# Tuning an antibody against a Streptomyces DUF5133 protein

The target, a DUF5133 domain-containing protein from Streptomyces: MLLPAKSEVARHLERYRAWERLHLATPADHVVRGNFENTGYTLCVLMGKRCAREAADAAEVYIQDVPARI

The starting antibody Fv: VH: QVQLLESGGGLVQPGGSLRLSCAASGFTFSTYPLSWVRQAPGKGLEWVSGILADPTLKYYADSVKGRFTISRDNSKNTLYLQMNSLRAEDTAVYYCARDKIGEDGGFALAYWGQGTLVTVSS VL: QSVLTQPPSASGTPGQRVTISCSGSSSDIGSSFVSWYQQLPGTAPKLLIYKDDERPSGVPDRFSGSKSGTSASLAISGLQSEDEADYYCSARDFSVKVFVFGGGTKLTVL

Computed backbone of the complex, before any changes:
């Protein structure tokens, strides 16, 4: 299967965003930076993008492409 | 200092099995993707398998799908390659490698072990 | 599963500039980053170039990488005898989520 499950993408995007927030709060922490970089790498693989920011943007769109709820 | 040390190679008959190990140190093992790359004698490099920081995300070259299984044990800082149904063409030096250099490092195998020789011969 | 295409051999004399080509597809070189590896006889490969054109610490600036479309190139300027080695390009193929290597180029320094 070439397309990842939306739930799988959502889980990895959430992890990426969580580590992003910790990295911004503690920029000198090498463990936090490592986790941030590696969750970005995972999103790149899942979304087929070479840059973590592009992968995260694509993941946001991909997940929110669900039937509208009004 | 990043170190990767492969073990478990040896002589095995066609149809046999081996399990390779790669002991890692000098980095936060659980957060990094890892790969196995092999090189048959006198031949080029062939990427065999990779595993991401999420150990459920695993990928294989077509030549080994269904026969090889990659795994990692983050509590032991060890990467594994279970090789089943071995064939003569699987004879190679097997390298463990770590992807990721740093921020925006792209998709590159930054650190390599010294390799372990697997020989499949009757 | 794709393999990147490299010339099997290249040669030059000391001081010359040599280029090694690497040809792929839109799902690998065209969408991903290219990396290059040097393999000296009897040793493990060493990362030479990543992100198409970046050098890791300790790699001399006479090694350079470039990419155009689905093709990449490694250039070695000021060729030295110790540059005699095998050179491999690589990229992740996003269509199947795997790395692919070129077939390798044996560089001879005459």
């Amino acid at each position: 299967m070439l397309l990842p499950a939306k739930s799988e993408v959502a889980r990895h995007l959430e992890r990426y965003r969580a580590w992003e927030r910790l990295h911004l709060a503690t920029p000198a922490d090498h463990v936090v930076r490592g986790n941030f970089e590696n969750t970005g790498y995972t999103l790149c693989v899942l979304m087929g993008k070479r840059c973590a920011r592009e992968a995260a943007d694509a993941a946001e769109v991909y997940i929110q492409d669900v039937p509208a709820r009004i | 200092q990043v170190q990767l040390l492969e073990s478990g190679g040896g002589l095995v008959q066609p149809g046999g099995s081996l399990r390779l190990s790669c002991a890692a140190s000098g980095f936060t093992f659980s957060t990094y993707p890892l790969s196995w790359v092999r090189q048959a004698p006198g031949k080029g490099l062939e990427w065999v398998s990779g595993i991401l920081a999420d150990p459920t995300l695993k990928y294989y070259a077509d030549s080994v799908k269904g026969r090889f299984t990659i795994s990692r044990d983050n509590s032991k800082n060890t990467l594994y390659l279970q090789m089943n149904s071995l064939r003569a063409e699987d004879t190679a030096v097997y390298y463990c490698a770590r992807d990721k250099i740093g921020e925006d490092g792209g998709f590159a195998l930054a650190y390599w072990g010294q390799g372990t020789l697997v020989t499949v011969s009757s | 599963q794709s393999v990147l295409t490299q010339p099997p051999s290249a040669s030059g004399t000391p001081g010359q500039r040599v280029t090694i080509s690497c040809s792929g597809s839109s799902s690998d070189i065209g969408s991903s980053f290219v990396s290059w590896y040097q393999q000296l006889p009897g040793t493990a490969p060493k990362l030479l170039i990543y992100k198409d054109d970046e050098r890791p610490s300790g790699v001399p600036d006479r090694f350079s990488g470039s990419k155009s479309g689905t093709s990449a190139s490694l250039a070695i300027s000021g060729l030295q005898s110790e540059d005699e080695a095998d050179y491999y390009c690589s990229a992740r193929d996003f269509s199947v989520k795997v790395f692919v290597f070129g077939g390798g180029t044996k560089l001879t320094v005459l």

The site is largely helical. VH covers target Asn38, Tyr41 and Val45, while VL meets a target loop running through Gly48, Lys49 and Arg50. Below, antibody residues carry a VH or VL label, and unlabelled residues belong to the target. Numbering is sequential along each chain.

All structures and binding effects here are computed predictions, and none has been measured.

## 1. VH G102M

Problem: VH Gly102, in CDR-H3, only grazes Glu37. Does methionine send predicted binding up, down or nowhere?

Solution: Down, sharply. Methionine finds no steady contact, and VH Glu103 loses its salt bridge to Arg33. The loop may need glycine's flexibility.

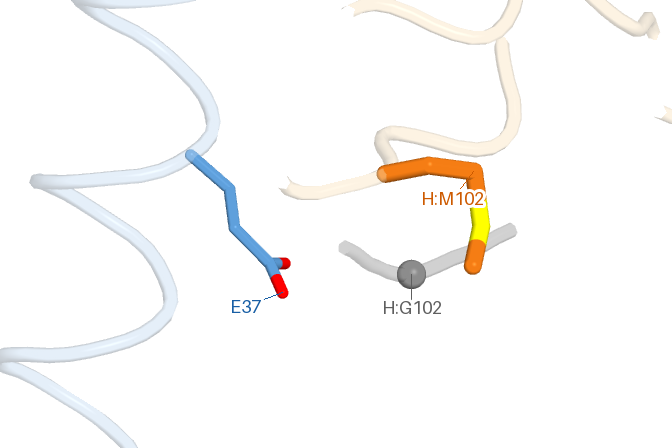
VH G102M near Glu37, with the old residue gray, the new one orange and the target blue. Each close-up shows one of several predicted models, with close polar atoms joined by dashes; only those that persist from model to model count as bonds in the text.

## 2. VL F94S

Problem: VL Phe94, in CDR-L3, lies against Gly48, Lys49 and Arg50. Is serine bad news?

Solution: Yes, predicted binding suffers badly. Serine merely brushes Met1 and Gly48, and the salt bridge from VL Asp52 to Arg50 disappears. It is probably too small to cover the target loop.

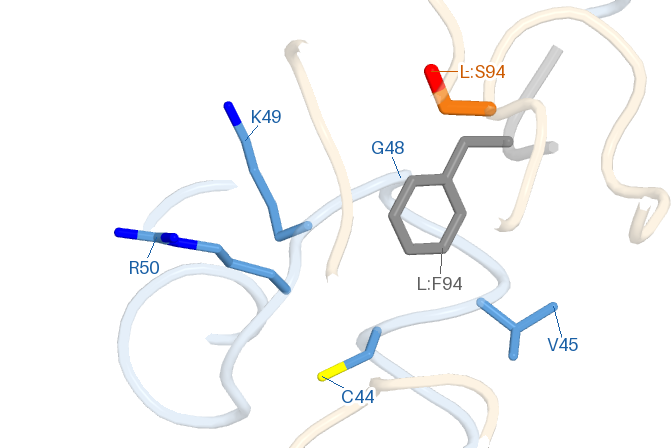
VL F94S beside Gly48, Lys49 and Arg50.

## 3. VL S32R

Problem: VL Ser32, in CDR-L1, lightly touches Arg50. The claim is that arginine beats the running best. Agree or disagree?

Solution: Disagree; modelled binding is worse. Arginine also just skims Arg50, whose salt bridge with VL Asp52 is lost. The long, charged side chain may disturb that pairing.

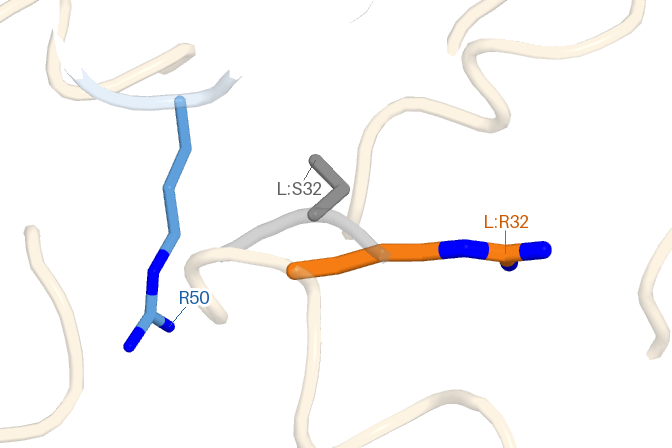
VL S32R near Arg50.

## 4. VL F94N

Problem: Asparagine replaces the VL Phe94 ring that covers Gly48 through Arg50. Good idea or bad?

Solution: Bad idea; predicted binding drops. Asparagine rests on Gly48 and hydrogen-bonds to its backbone, which apparently cannot replace the ring's broad contact.

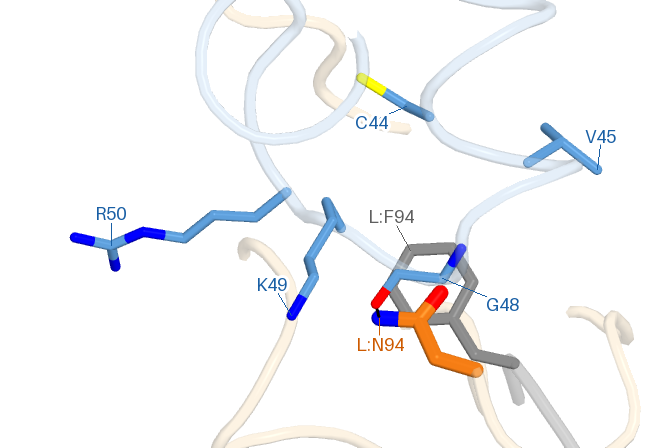
VL F94N with Gly48, Lys49 and Arg50.

## 5. VL F94P

Problem: Is proline a help, a hindrance or neither where VL Phe94 meets that same target loop?

Solution: A large hindrance in the prediction. Proline contacts only Gly48, and the links from VL Asp52 to Arg50 and VL Arg92 to Tyr41 break. As with serine and asparagine, the missing aromatic surface is the likely cause.

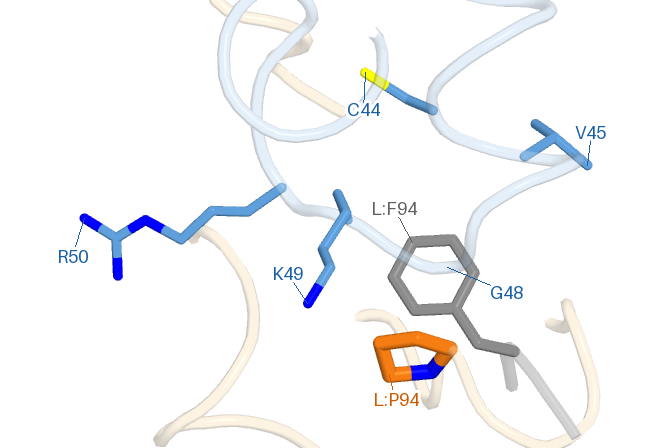
VL F94P beside Gly48, Lys49 and Arg50.

## 6. VH G106L

Problem: VH Gly106, in CDR-H3, hardly reaches Tyr41. Is binding better with leucine, or not?

Solution: Not; it is predicted to be worse. Leucine still only grazes Tyr41, while VH Lys100 and VH Glu103 lose packing contacts. The added bulk seems to rearrange the loop.

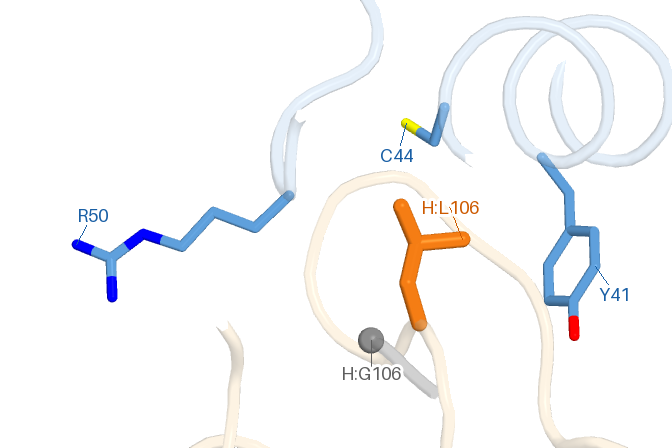
VH G106L with Tyr41, Cys44 and Arg50.

## 7. VL F33T

Problem: VL Phe33, in CDR-L1, rests against Arg50. With threonine, is computed binding up, down or flat?

Solution: Far down. Threonine still contacts Arg50, though VH Lys100 comes off Tyr41. An aromatic face can attract arginine's positive charge, and losing that attraction may explain the drop.

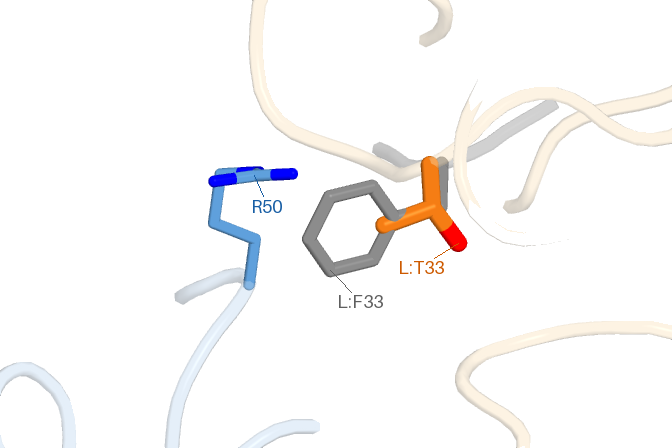
VL F33T beside Arg50.

## 8. VL S31A

Problem: VL Ser31, in CDR-L1, makes only glancing contact with Arg50. Is alanine bad news?

Solution: Yes, modelled binding suffers. Alanine keeps the faint contact, while VH Glu103 lets go of Arg33. The local contacts do not explain this result.

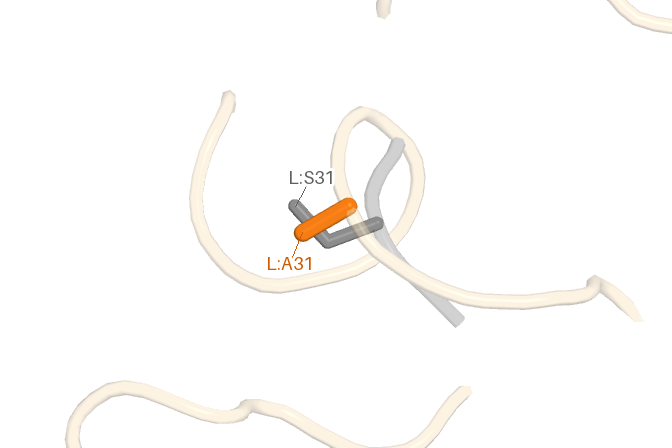
VL S31A, with no target residue close enough to draw.

## 9. VL S32D

Problem: Aspartate replaces VL Ser32, at the fringe of Arg50. Would you agree that this candidate binds better than the running best?

Solution: No; it is predicted to bind far worse. Despite its opposite charge, aspartate scarcely touches Arg50. The VL Asp52 salt bridge goes, as do the hydrogen bonds from VL Lys97 to the Val45 and Leu46 backbone. Since either charge hurts, this position may prefer something small and neutral.

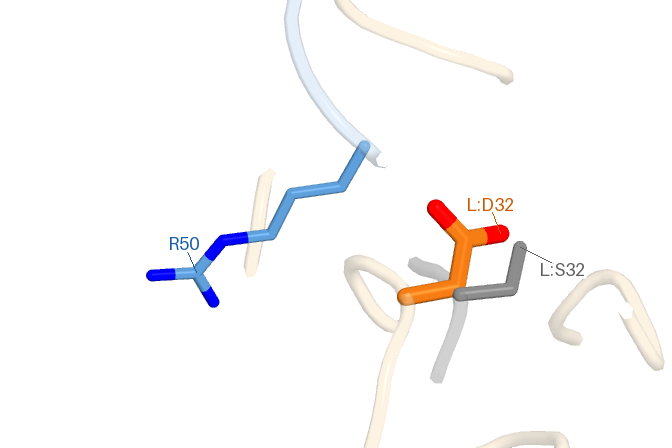
VL S32D near Arg50.

## 10. VL S31V

Problem: Valine replaces VL Ser31, which just brushes Arg50. Good idea or bad?

Solution: Bad idea; predicted binding drops steeply. This candidate cannot be placed reliably on the target, so its contacts are unknown. Together with alanine, it hints that serine's hydroxyl matters to the antibody loop.

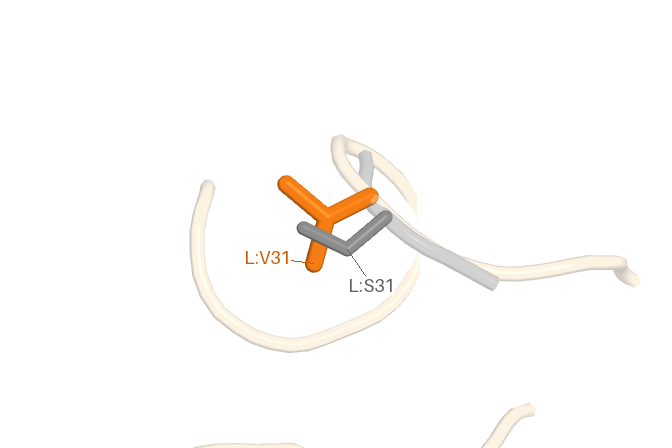
VL S31V laid onto the earlier design's pose, with no target residue close enough to draw.

## 11. VH T31I

Problem: VH Thr31, in CDR-H1, hydrogen-bonds through its backbone to Asn38. Is isoleucine a help, a hindrance or neither?

Solution: A predicted help, and this candidate becomes the running best. Isoleucine trades the hydrogen bond for packing against Gly34 and Asn38. Glycine leaves room on the helix surface, which a larger nonpolar side chain plausibly fills.

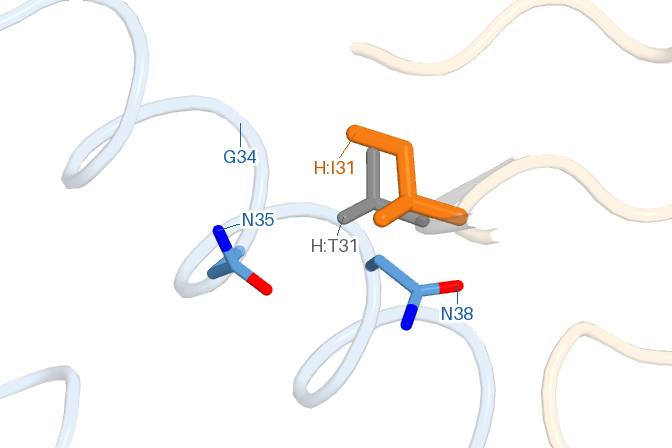
VH T31I with Gly34, Asn35 and Asn38.

## 12. VL E54K

Problem: VL Glu54, in CDR-L2, has no lasting target contact. Is binding better with lysine?

Solution: Not better; the prediction is about the same, and glutamate stays. Lysine finds no partner either, so the charge is probably too remote to matter.

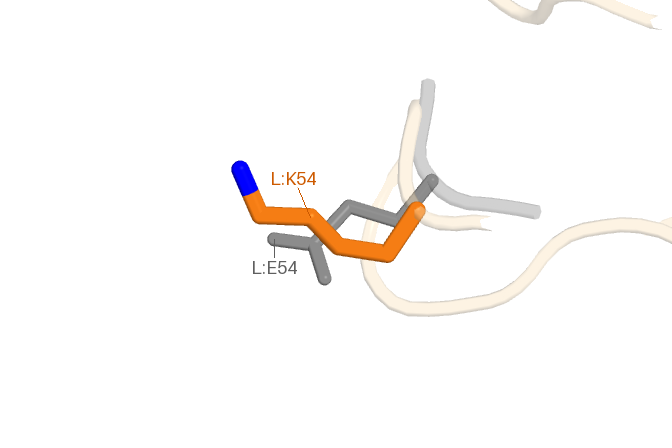
VL E54K, with no target residue near enough to show.

## 13. VL R92Y

Problem: VL Arg92, in CDR-L3, hydrogen-bonds to Tyr41 and leans on Val45. With tyrosine, is predicted binding up, down or flat?

Solution: Up, and the change joins VH T31I in the running best. Tyrosine only grazes Val45, but VH Ile101 now meets Tyr41 and VH Phe107 meets Val45. The benefit may be indirect, with this nonpolar packing outweighing losses that include the VL Asp52 salt bridge to Arg50.

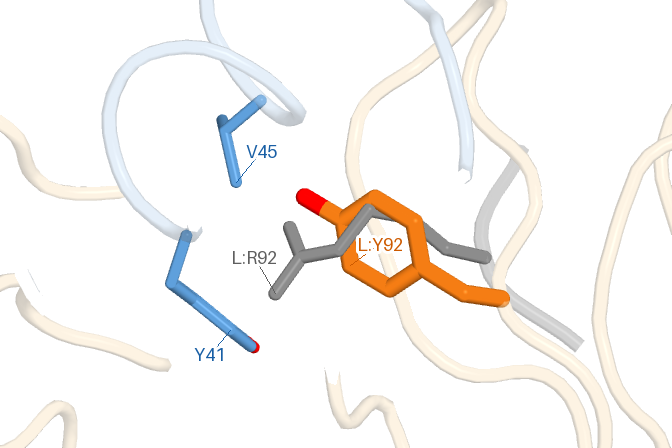
VL R92Y beside Tyr41 and Val45.

## 14. VH Y32H

Problem: VH Tyr32, in CDR-H1, sits against Asn38. Is histidine bad news?

Solution: No, it is neutral news for predicted binding, and tyrosine stays. Histidine keeps the Asn38 contact, while Arg33 switches its salt bridge from VH Glu103 to VH Asp104. Either ring seems adequate.

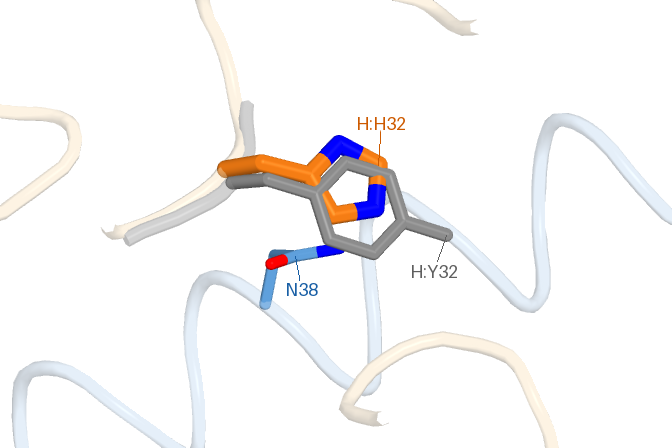
VH Y32H beside Asn38.

## 15. VH F107W

Problem: VH Phe107, in CDR-H3, nestles against Tyr41, Cys44 and Val45. The claim is that tryptophan binds better. Agree or disagree?

Solution: Disagree; modelled binding is about equal, so phenylalanine stays. Tryptophan keeps those contacts, reaches Arg50 and hydrogen-bonds to its backbone. Loss of the salt bridge from VH Glu103 to Arg33 may offset the gain.

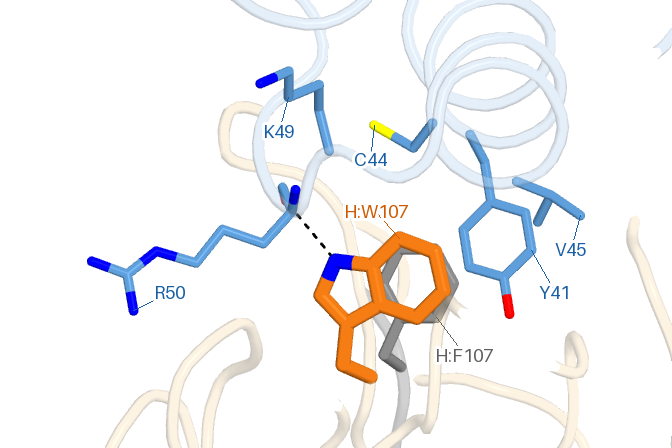
VH F107W with Tyr41, Cys44, Val45 and Arg50.

## 16. VH L52F

Problem: VH Leu52, in CDR-H2, fits against Tyr41, Thr42 and Val45. Is phenylalanine a good idea or a bad one?

Solution: A bad one; expected affinity falls. The ring keeps the same partners, but VH Leu57 loses Leu46 and VH Tyr59 loses Val45. It probably crowds its neighbours, and new VL contacts with Val45 do not seem to compensate.

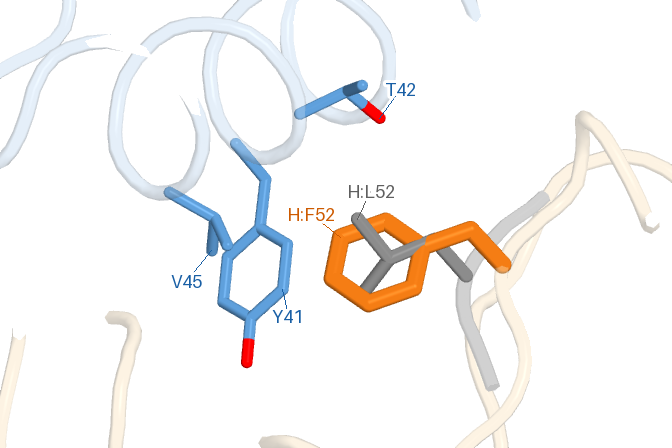
VH L52F with Tyr41, Thr42 and Val45.

## 17. VL F33W

Problem: Tryptophan replaces VL Phe33 against Arg50. A help, a hindrance or neither?

Solution: Neither, really, in the prediction, and the running best stands. Tryptophan keeps the packing and adds a hydrogen bond to the Arg50 backbone. Set beside threonine's result, this suggests that the aromatic face is what counts.

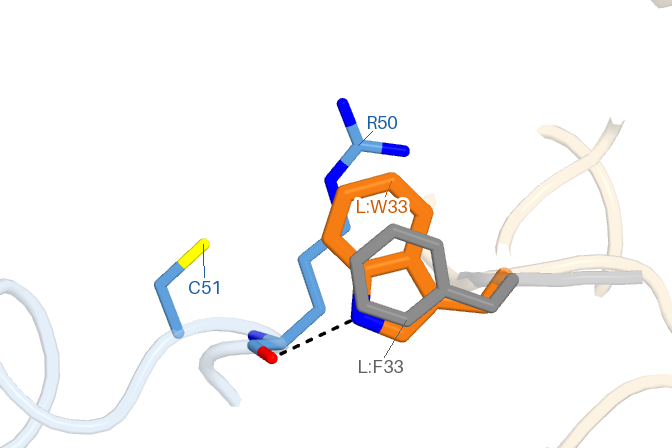
VL F33W beside Arg50 and Cys51.

## 18. VH D99L

Problem: VH Asp99, in CDR-H3, both presses against Tyr41 and hydrogen-bonds to it. Is binding better with leucine, or not?

Solution: Not; computed binding is worse. Leucine keeps the packing but cannot form the hydrogen bond, likely depriving the Tyr41 hydroxyl of a polar partner.

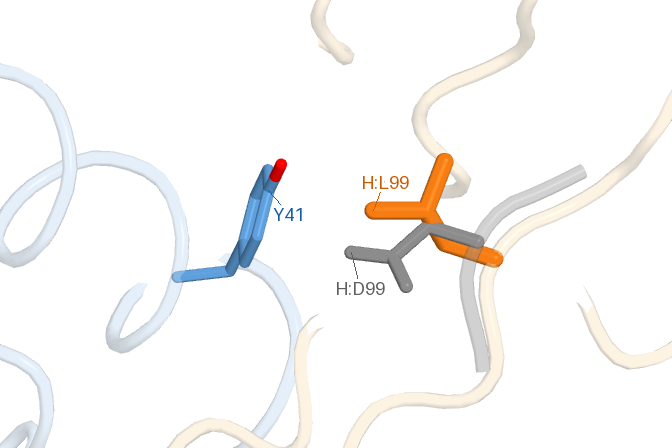
VH D99L beside Tyr41.

## The final design

The overall best carries VH T31I and VL R92Y: VH: QVQLLESGGGLVQPGGSLRLSCAASGFTFSIYPLSWVRQAPGKGLEWVSGILADPTLKYYADSVKGRFTISRDNSKNTLYLQMNSLRAEDTAVYYCARDKIGEDGGFALAYWGQGTLVTVSS VL: QSVLTQPPSASGTPGQRVTISCSGSSSDIGSSFVSWYQQLPGTAPKLLIYKDDERPSGVPDRFSGSKSGTSASLAISGLQSEDEADYYCSAYDFSVKVFVFGGGTKLTVL

It is predicted to bind far better than the starting antibody, and its interface is modelled with confidence.

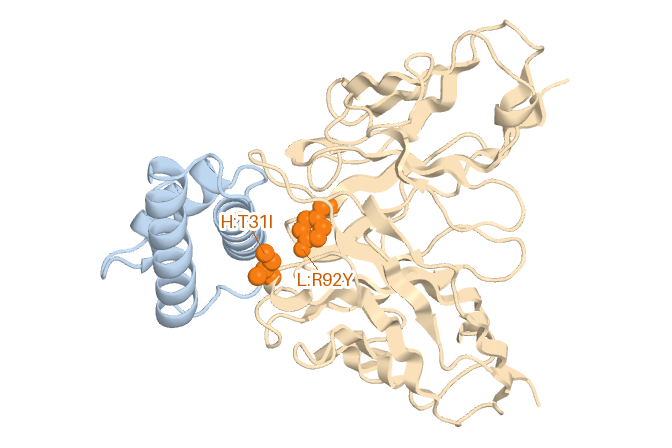
The final complex, with the target pale blue, the antibody pale orange and the side chains changed by VH T31I and VL R92Y as orange spheres.

## What this target wants

The predictions favor nonpolar packing around Tyr41 and Val45, supplied by VH Leu52, VH Ile101 and an aromatic ring at VH 107, with VH Asp99 as a polar partner for Tyr41. They prefer isoleucine to threonine at VH 31, over Gly34 and Asn38, and tyrosine to arginine at VL 92. On the target loop they favor aromatic surfaces: VL Phe94 across Gly48 through Arg50, and phenylalanine or tryptophan at VL 33.

The same predictions argue against trading those VL rings for small side chains, enlarging VH Leu52, or adding bulk at VH Gly102 and VH Gly106. They also favor keeping VL Ser31 and VL Ser32, where every replacement tried does worse even though the serines hardly touch the target.